# Tuning a minibinder against an NlpC/P60 protein

The target was an NlpC/P60 domain-containing protein from Sphingomonas.

Target sequence: MFAPHYAVAVRRSVGRMTDVTTSAGGPVLSQLLPGEPFDVLEFTSTHAWGRSPIDGSVGLVARDALIGEYAVSHIVVVRESVVYADRSTATPLPMPLPMGARVAATVTGDWAEVDGGYAPADHLRALSDLSGDAVAAALALRDVAVVAGGRSGAGVDAAGLVFLAHGINGEAPARFVDLQAAEFGVALAGGDPLRRGDLLFFADHVAMLVDGDTAIHADGSVTVEPIAALDRFGPVLARRRPA

Starting binder: MKKTLKEVRKEAIEKAKEMYEEYKKKKLSEESKALFEFLYDLIMKGKLRSKRNIVAGIEKMEEILKRG

Predicted starting complex, target first:
Amino acid sequence: MFAPHYAVAVRRSVGRMTDVTTSAGGPVLSQLLPGEPFDVLEFTSTHAWGRSPIDGSVGLVARDALIGEYAVSHIVVVRESVVYADRSTATPLPMPLPMGARVAATVTGDWAEVDGGYAPADHLRALSDLSGDAVAAALALRDVAVVAGGRSGAGVDAAGLVFLAHGINGEAPARFVDLQAAEFGVALAGGDPLRRGDLLFFADHVAMLVDGDTAIHADGSVTVEPIAALDRFGPVLARRRPA
Amino acid sequence: MKKTLKEVRKEAIEKAKEMYEEYKKKKLSEESKALFEFLYDLIMKGKLRSKRNIVAGIEKMEEILKRG
């Protein structure tokens, strides 16, 4: 068995949102967000193949979405932040930062200096100090589009909603439904009472309880509905309670 | 009925073993060989943990074999 040193990864940073696919023209597995690292194992002229250390996804990304490695310090915790030319809202720049995007930021008062401009300080949270309410984060994404592979304020898939909501609040669930169902939080028995934050897993789907009677999930759009309505996804295959 | 992770992993191991026999006969660059061996190891040790990542790994190994 060859040792790993024969396959040395080159770390790059994500410069713009981009898809991770299984192959050229293949299905979208996940998305990478601005400011995230990506560990490249092979470059071609148009693509890079590698792994995200953020969500563990493995696959192919557009080479021109990757830029030289740089450090980040903060994550966007609102659905969408805006970069401005000055420490005021007078001149927005065409540089939207969706929830989950990462930036290098220097916070002074109500403003954070970021690359290219200024963002409202309260839209950002230091990566060194993540904690909070994943259900509230998911609710902030209500009505966001369902996007295959999505895990940002610009669009989510089912597991992507859970990944993003917990990820900005200091938890690190796996990216995909099958792994979340197997590993995230503590397993609940079928008779255990459900509560806010509990996760219900179905074949290729997941929903997060808002309270004992309703759940939020990505189906059509990010939507809240009664738990009974989720019967359309088939039987509950796993129940999990995040920490 | 969708395949389980266990079924996908079993099939991937079998396919990786078949590809390894073909790989031994191929003329590939040292970079291609290193990447193929790395992916083979990940598949065989179960380090690609989701169905989707397993598919991506297998498809990459298939693409490398086409270079030779």

The structures and binding effects described here may be plausible, but all were computed rather than measured.

## 1. R49F

The first variant put R49F into the starting design, the initial reference, and the predicted call was reduced binding. Arg49, in a binder loop, had rested against the target's Leu179 and formed a salt bridge with Glu183. Phenylalanine could suit the leucine but cannot pair with an acid, which may explain why the variant had no convincing placement on the target. The swap was dropped.

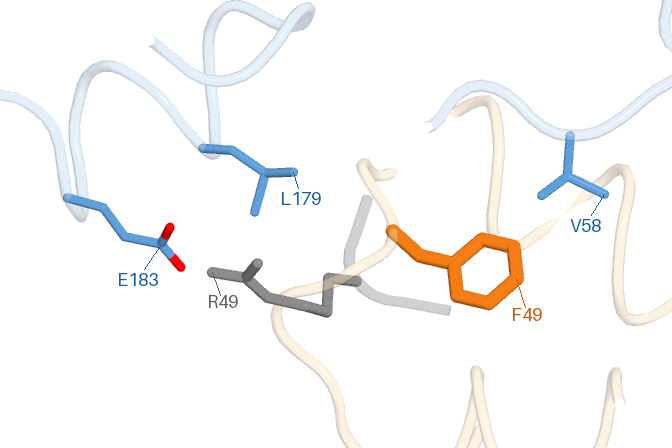
R49F near the target's Val58, Leu179 and Glu183, with the old side chain in gray, the new one in orange and target residues in blue. Here and below, any dashes link polar atoms that lie close in one sampled model; some don't hold up in repeat predictions, and the text doesn't count them.

## 2. K60M

With K60M included, the binder was predicted to underperform the reference. Lys60, on the binder's third helix, had lain against the target's Trp49 while its charged tip paired with Glu42. Methionine offers a similarly long chain without the charge, so the lost salt bridge was the likely cost, although the variant's own contacts were uncertain. Lys60 stayed.

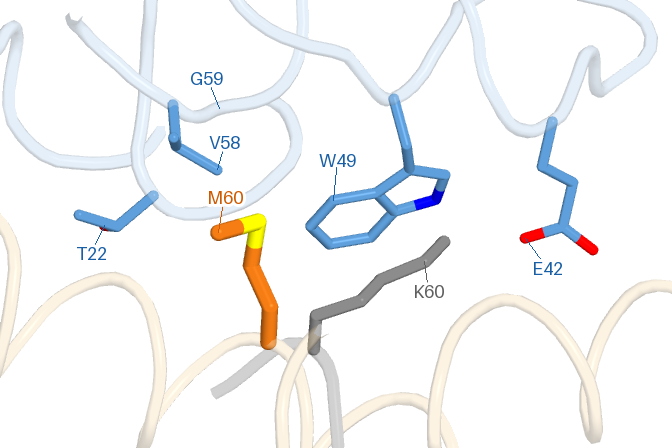
K60M beside the target's Glu42, Trp49 and Val58.

## 3. K60Q

For K60Q, predicted binding to the target was lower, and no reliable bound arrangement emerged. Glutamine can donate hydrogen bonds, but it cannot reproduce lysine's salt bridge to the target's Glu42. With both a greasy and a polar neutral replacement falling short, the positive charge looked important, and the reference kept its lysine.

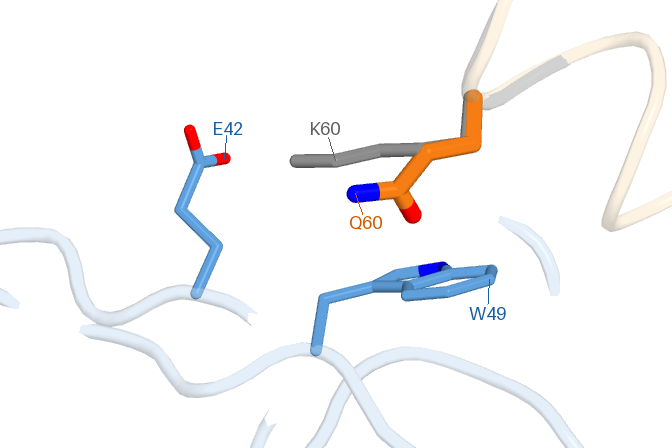
K60Q overlaid on the reference pose, with the target's Glu42 and Trp49.

## 4. L39F

The modelled interaction between the target and the L39F variant suffered. Leu39, on the binder's second helix, had made a hydrophobic contact with the target's Trp49. Aromatic rings can pair well, but this larger, stiffer side chain may not have fitted the space. The complex was too uncertain to confirm that, and the swap was set aside.

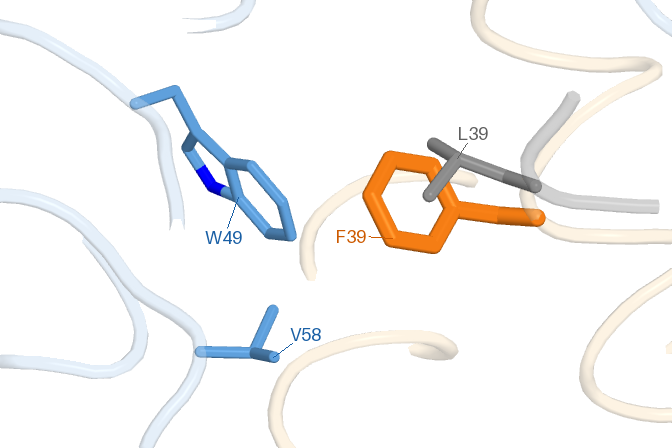
L39F next to the target's Trp49 and Val58.

## 5. L39I

As far as binding the target went, L39I was predicted to be beneficial. Ile39 met the target's Trp49 just as leucine had, so the contacts alone did not explain the gain. Isoleucine is the same size as leucine but branches closer to the backbone, and alongside the phenylalanine result this suggested that shape mattered more than added bulk. This variant became the reference.

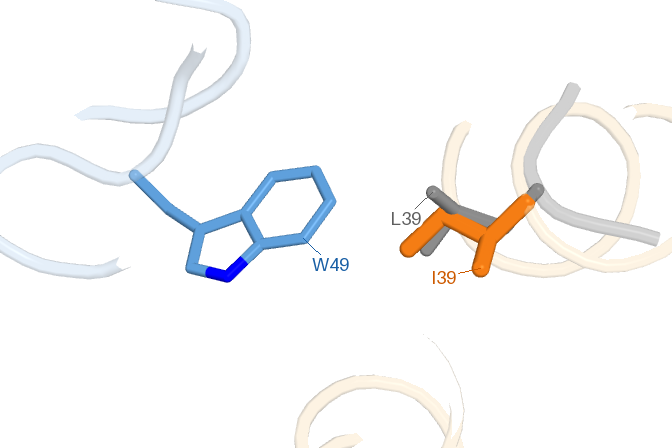
L39I with the target's Trp49.

## 6. E63N

Next came E63N, and the predicted call was sharply reduced binding. Glu63, on the binder's third helix, had sat close to the target's Glu42, so removing its negative charge might have been expected to ease repulsion. Instead, the variant could not be placed with confidence. The contacts offered no explanation, and Glu63 was retained.

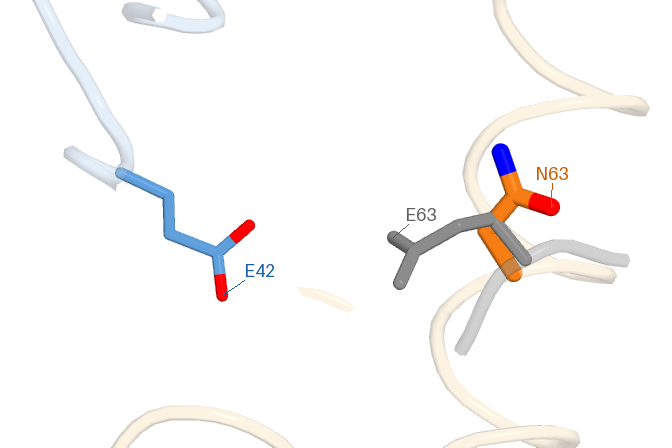
E63N near the target's Glu42.

## 7. L5T/E18K

As long as it carried L5T/E18K, the binder was expected to outbind the reference. Both swaps lay on the first helix. Leu5 had only grazed the target's Asp178, whereas Thr5 formed a hydrogen bond with it. Position 18 made no lasting target contact as either glutamate or lysine. Elsewhere, the binder's Ser50 gained a hydrogen bond to Asp178, and its Lys51 gained a salt bridge to the target's Asp204.

A small hydroxyl-bearing side chain suits an aspartate neighbor better than a greasy one, making Thr5 a plausible contributor, but neither swap was tested alone. Both went into the new reference.

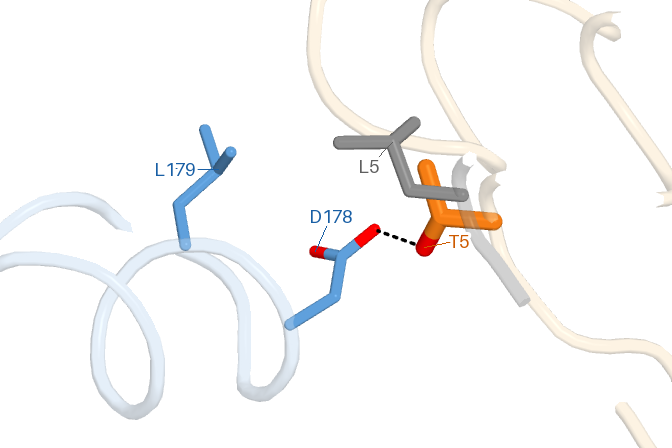
L5T beside the target's Asp178 and Leu179.

## 8. R52Q/A56Y

For R52Q/A56Y, computed binding was far lower, with no trustworthy structure for the complex. On the binder's third helix, Arg52 had stretched across the target's Leu29 and Phe176, and Ala56 had nestled against Thr22. The shorter glutamine may have covered less of that hydrophobic surface, while tyrosine may have been too large for alanine's niche. The effects could not be separated, and neither swap was kept.

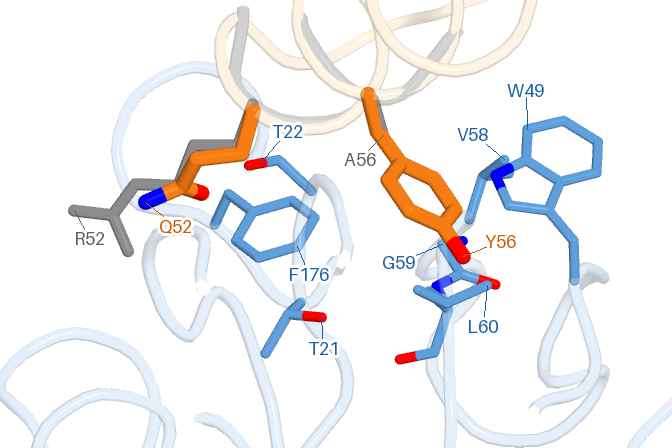
R52Q/A56Y overlaid on the reference pose, with target residues including Thr22, Trp49, Val58 and Phe176.

## 9. L35H/E37H

The predicted interaction between the target and the L35H/E37H variant suffered badly. On the binder's second helix, Leu35 had pressed against the target's Glu42 and Trp49, while Glu37 had no consistent partner on the target. A polar histidine ring may have been a poor substitute for leucine beside the tryptophan. However, the variant's placement was unresolved and E37H could also have contributed. The reference stood.

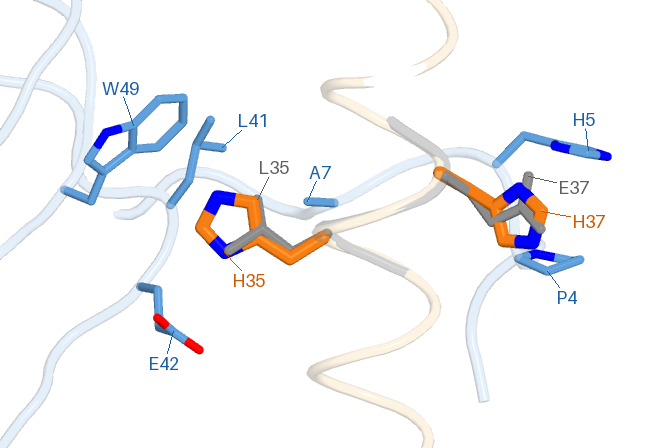
L35H/E37H overlaid on the reference pose, with target residues including Leu41, Glu42 and Trp49.

## 10. R52Y

Where predicted binding was concerned, R52Y was highly beneficial. Tyr52 preserved arginine's contacts with the target's Leu29 and Phe176 and added a hydrogen bond to Asp204. One helical turn away, the binder's Ala56 traded its contact with the target's Thr22 for one with Val58.

Tyrosine appeared to match both sides of this site's chemistry, presenting a flat ring to the hydrophobic residues and a hydroxyl to the acid. It also has less flexibility to lose on binding than arginine does. The swap joined L5T, E18K and L39I in the reference.

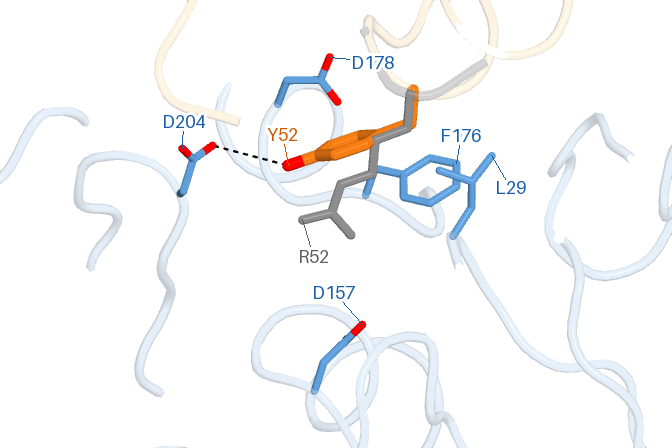
R52Y among the target's Leu29, Phe176, Asp178 and Asp204.

## 11. A56Y/K60T

The next variant combined A56Y/K60T, and the prediction was greatly reduced binding, without a dependable picture of the complex. The binder's Ala56 had been tucked against the target's Val58, where tyrosine may have caused crowding. Threonine at position 60 lacked the charge and reach that lysine had brought to the target's Glu42 and Trp49. Both variants containing A56Y fared very poorly, but neither isolated it. The pair was discarded.

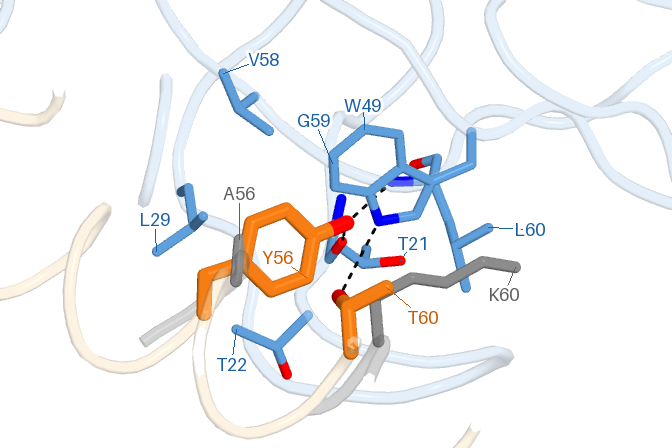
A56Y/K60T near the target's Thr22, Trp49 and Val58.

## 12. A34G

With A34G in place, the binder was predicted to track the reference closely. Ala34, on the second helix, had touched the target's Tyr6, and glycine made no persistent contact there. The methyl group apparently contributed little. With nothing gained, the reference kept alanine.

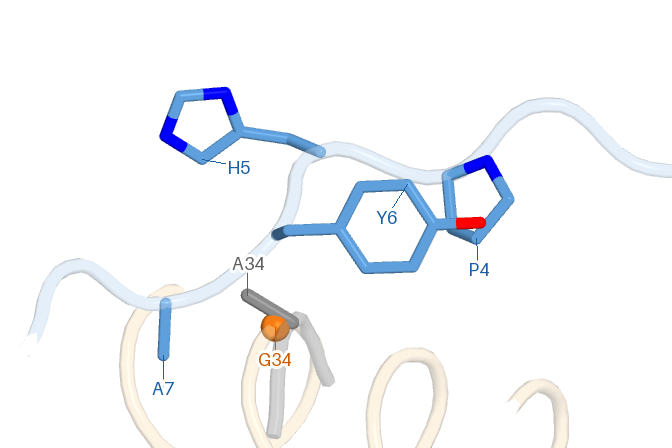
A34G beside the target's Pro4, His5, Tyr6 and Ala7.

## 13. L35A/L48E

For L35A/L48E, modelled binding was lower. In the reference, the binder's Leu35 spanned the target's Leu41, Glu42 and Trp49, but alanine only brushed Leu41. In the binder's loop, Leu48 had scarcely reached the target's Val58, whereas Glu48 formed a salt bridge with the target's Arg51.

Other contacts shifted too. The binder's Thr5 settled against the target's Asp178, while its Glu31 leaned on the target's Glu42 and its Ser32 hydrogen-bonded to that same acid. Meanwhile, Arg49 let go of the target's Leu179 and Glu183, and Val55 left the target's Thr22. The losses seemed to outweigh the gains, though neither swap could be blamed alone. Neither was carried forward.

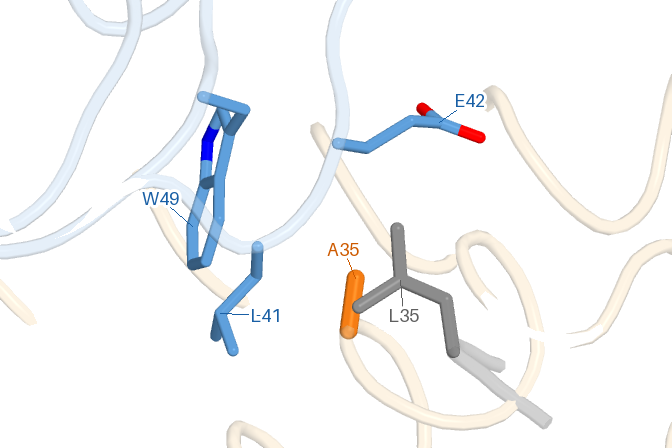
L35A with the target's Leu41, Glu42 and Trp49.

## 14. Y52M/N53T

The computed interaction between the target and the Y52M/N53T variant suffered. Met52 still touched the target's Leu29 but lost tyrosine's contact with Phe176 and its hydrogen bond to Asp204. Next along the third helix, Asn53 had hydrogen-bonded to the target's backbone at Gly56 and Val58. Thr53 remained against Ser57 and Val58 and also reached Phe176, but the backbone bonds were gone.

The binder's Ala56 regained contact with the target's Thr22, while Ser50 lost its hydrogen bond to the target's Asp178. The thinner hydrogen-bond network probably accounted for the pair's decline, and the reference was unchanged.

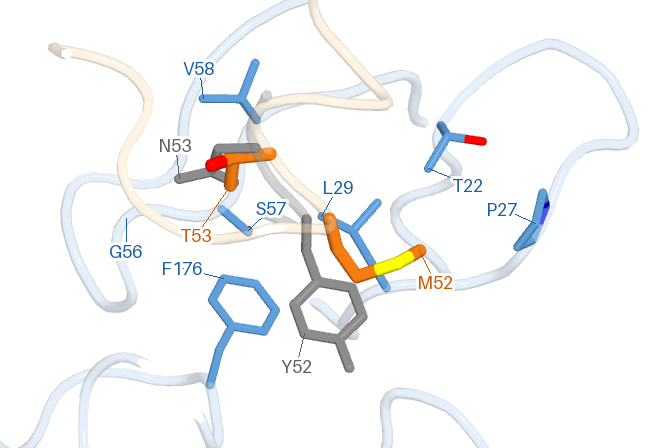
Y52M/N53T among the target's Leu29, Gly56, Ser57, Val58 and Phe176.

## 15. F38L

As far as binding the target went, F38L was predicted to be roughly neutral. Phe38, on the binder's second helix, had covered the target's Phe2, Ala3 and Pro4 as well as Leu41. Leucine retained only the Leu41 contact, suggesting that the ring's reach toward the target's N-terminal loop added little. Phe38 stayed in the reference.

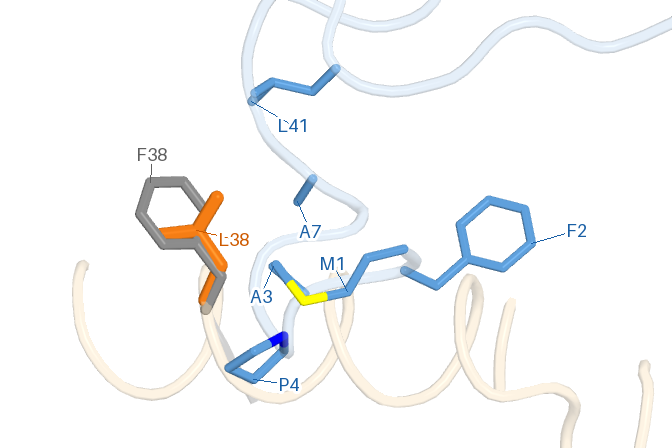
F38L near the target's Phe2, Ala3, Pro4 and Leu41.

## 16. E59M

On E59M, the predicted call was essentially no change in binding. Glu59, on the binder's third helix, had lain against the target's Thr22 and Ser23 and hydrogen-bonded to them. Methionine kept just the packing with Thr22, and the binder's Val55 lost touch with that threonine. Those hydrogen bonds may have been worth little because water competes for the same groups. The swap was not adopted.

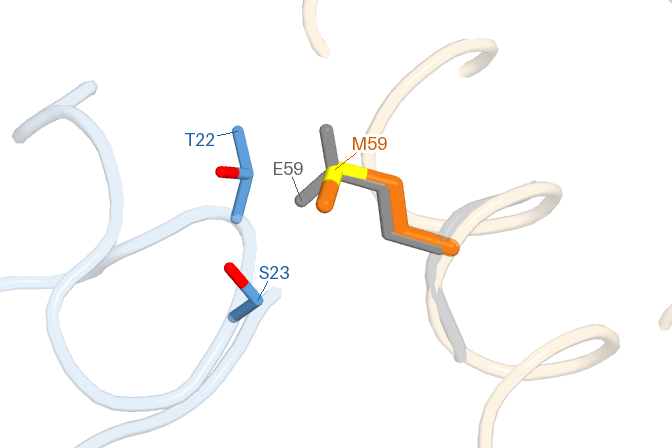
E59M beside the target's Thr22 and Ser23.

## The resulting design

The best design overall carried L5T/E18K/L39I/R52Y. It was predicted to bind far better than the starting binder, and its interface was modelled with confidence.

Final binder: MKKTTKEVRKEAIEKAKKMYEEYKKKKLSEESKALFEFIYDLIMKGKLRSKYNIVAGIEKMEEILKRG

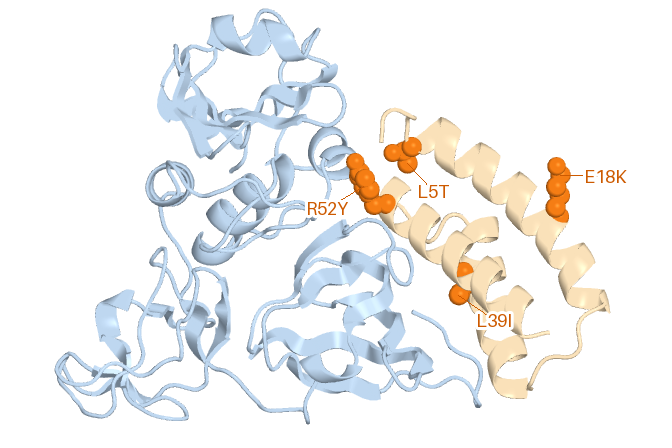
The whole final complex, with the target in pale blue, the binder in pale orange and the L5T/E18K/L39I/R52Y side chains as orange spheres.

## What this target wants from a binder

The predictions favored well-fitted hydrophobic contacts paired with polar groups that reached the target's acids. The clearest case was tyrosine at binder position 52, which covered the target's Leu29 and Phe176 while bonding to Asp204. Against the target's Trp49, isoleucine was the best residue tried at position 39. Long, positive side chains were preferred at positions 49 and 60, opposite the target's Glu183 and Glu42 respectively.

Paired swaps gave more tentative support to Thr5 beside the target's Asp178 (introduced along with Lys18), Leu35 over its Leu41 and Trp49, Asn53 along its backbone, and a small residue at binder position 56. Binder positions 34, 38 and 59 each tolerated the replacement tried.

The predictions argued against neutralizing the binder's Arg49 or Lys60, putting phenylalanine at position 39 and, less certainly, adding bulk at position 56. They also strongly favored Glu63 over asparagine, even with the target's negatively charged Glu42 close by.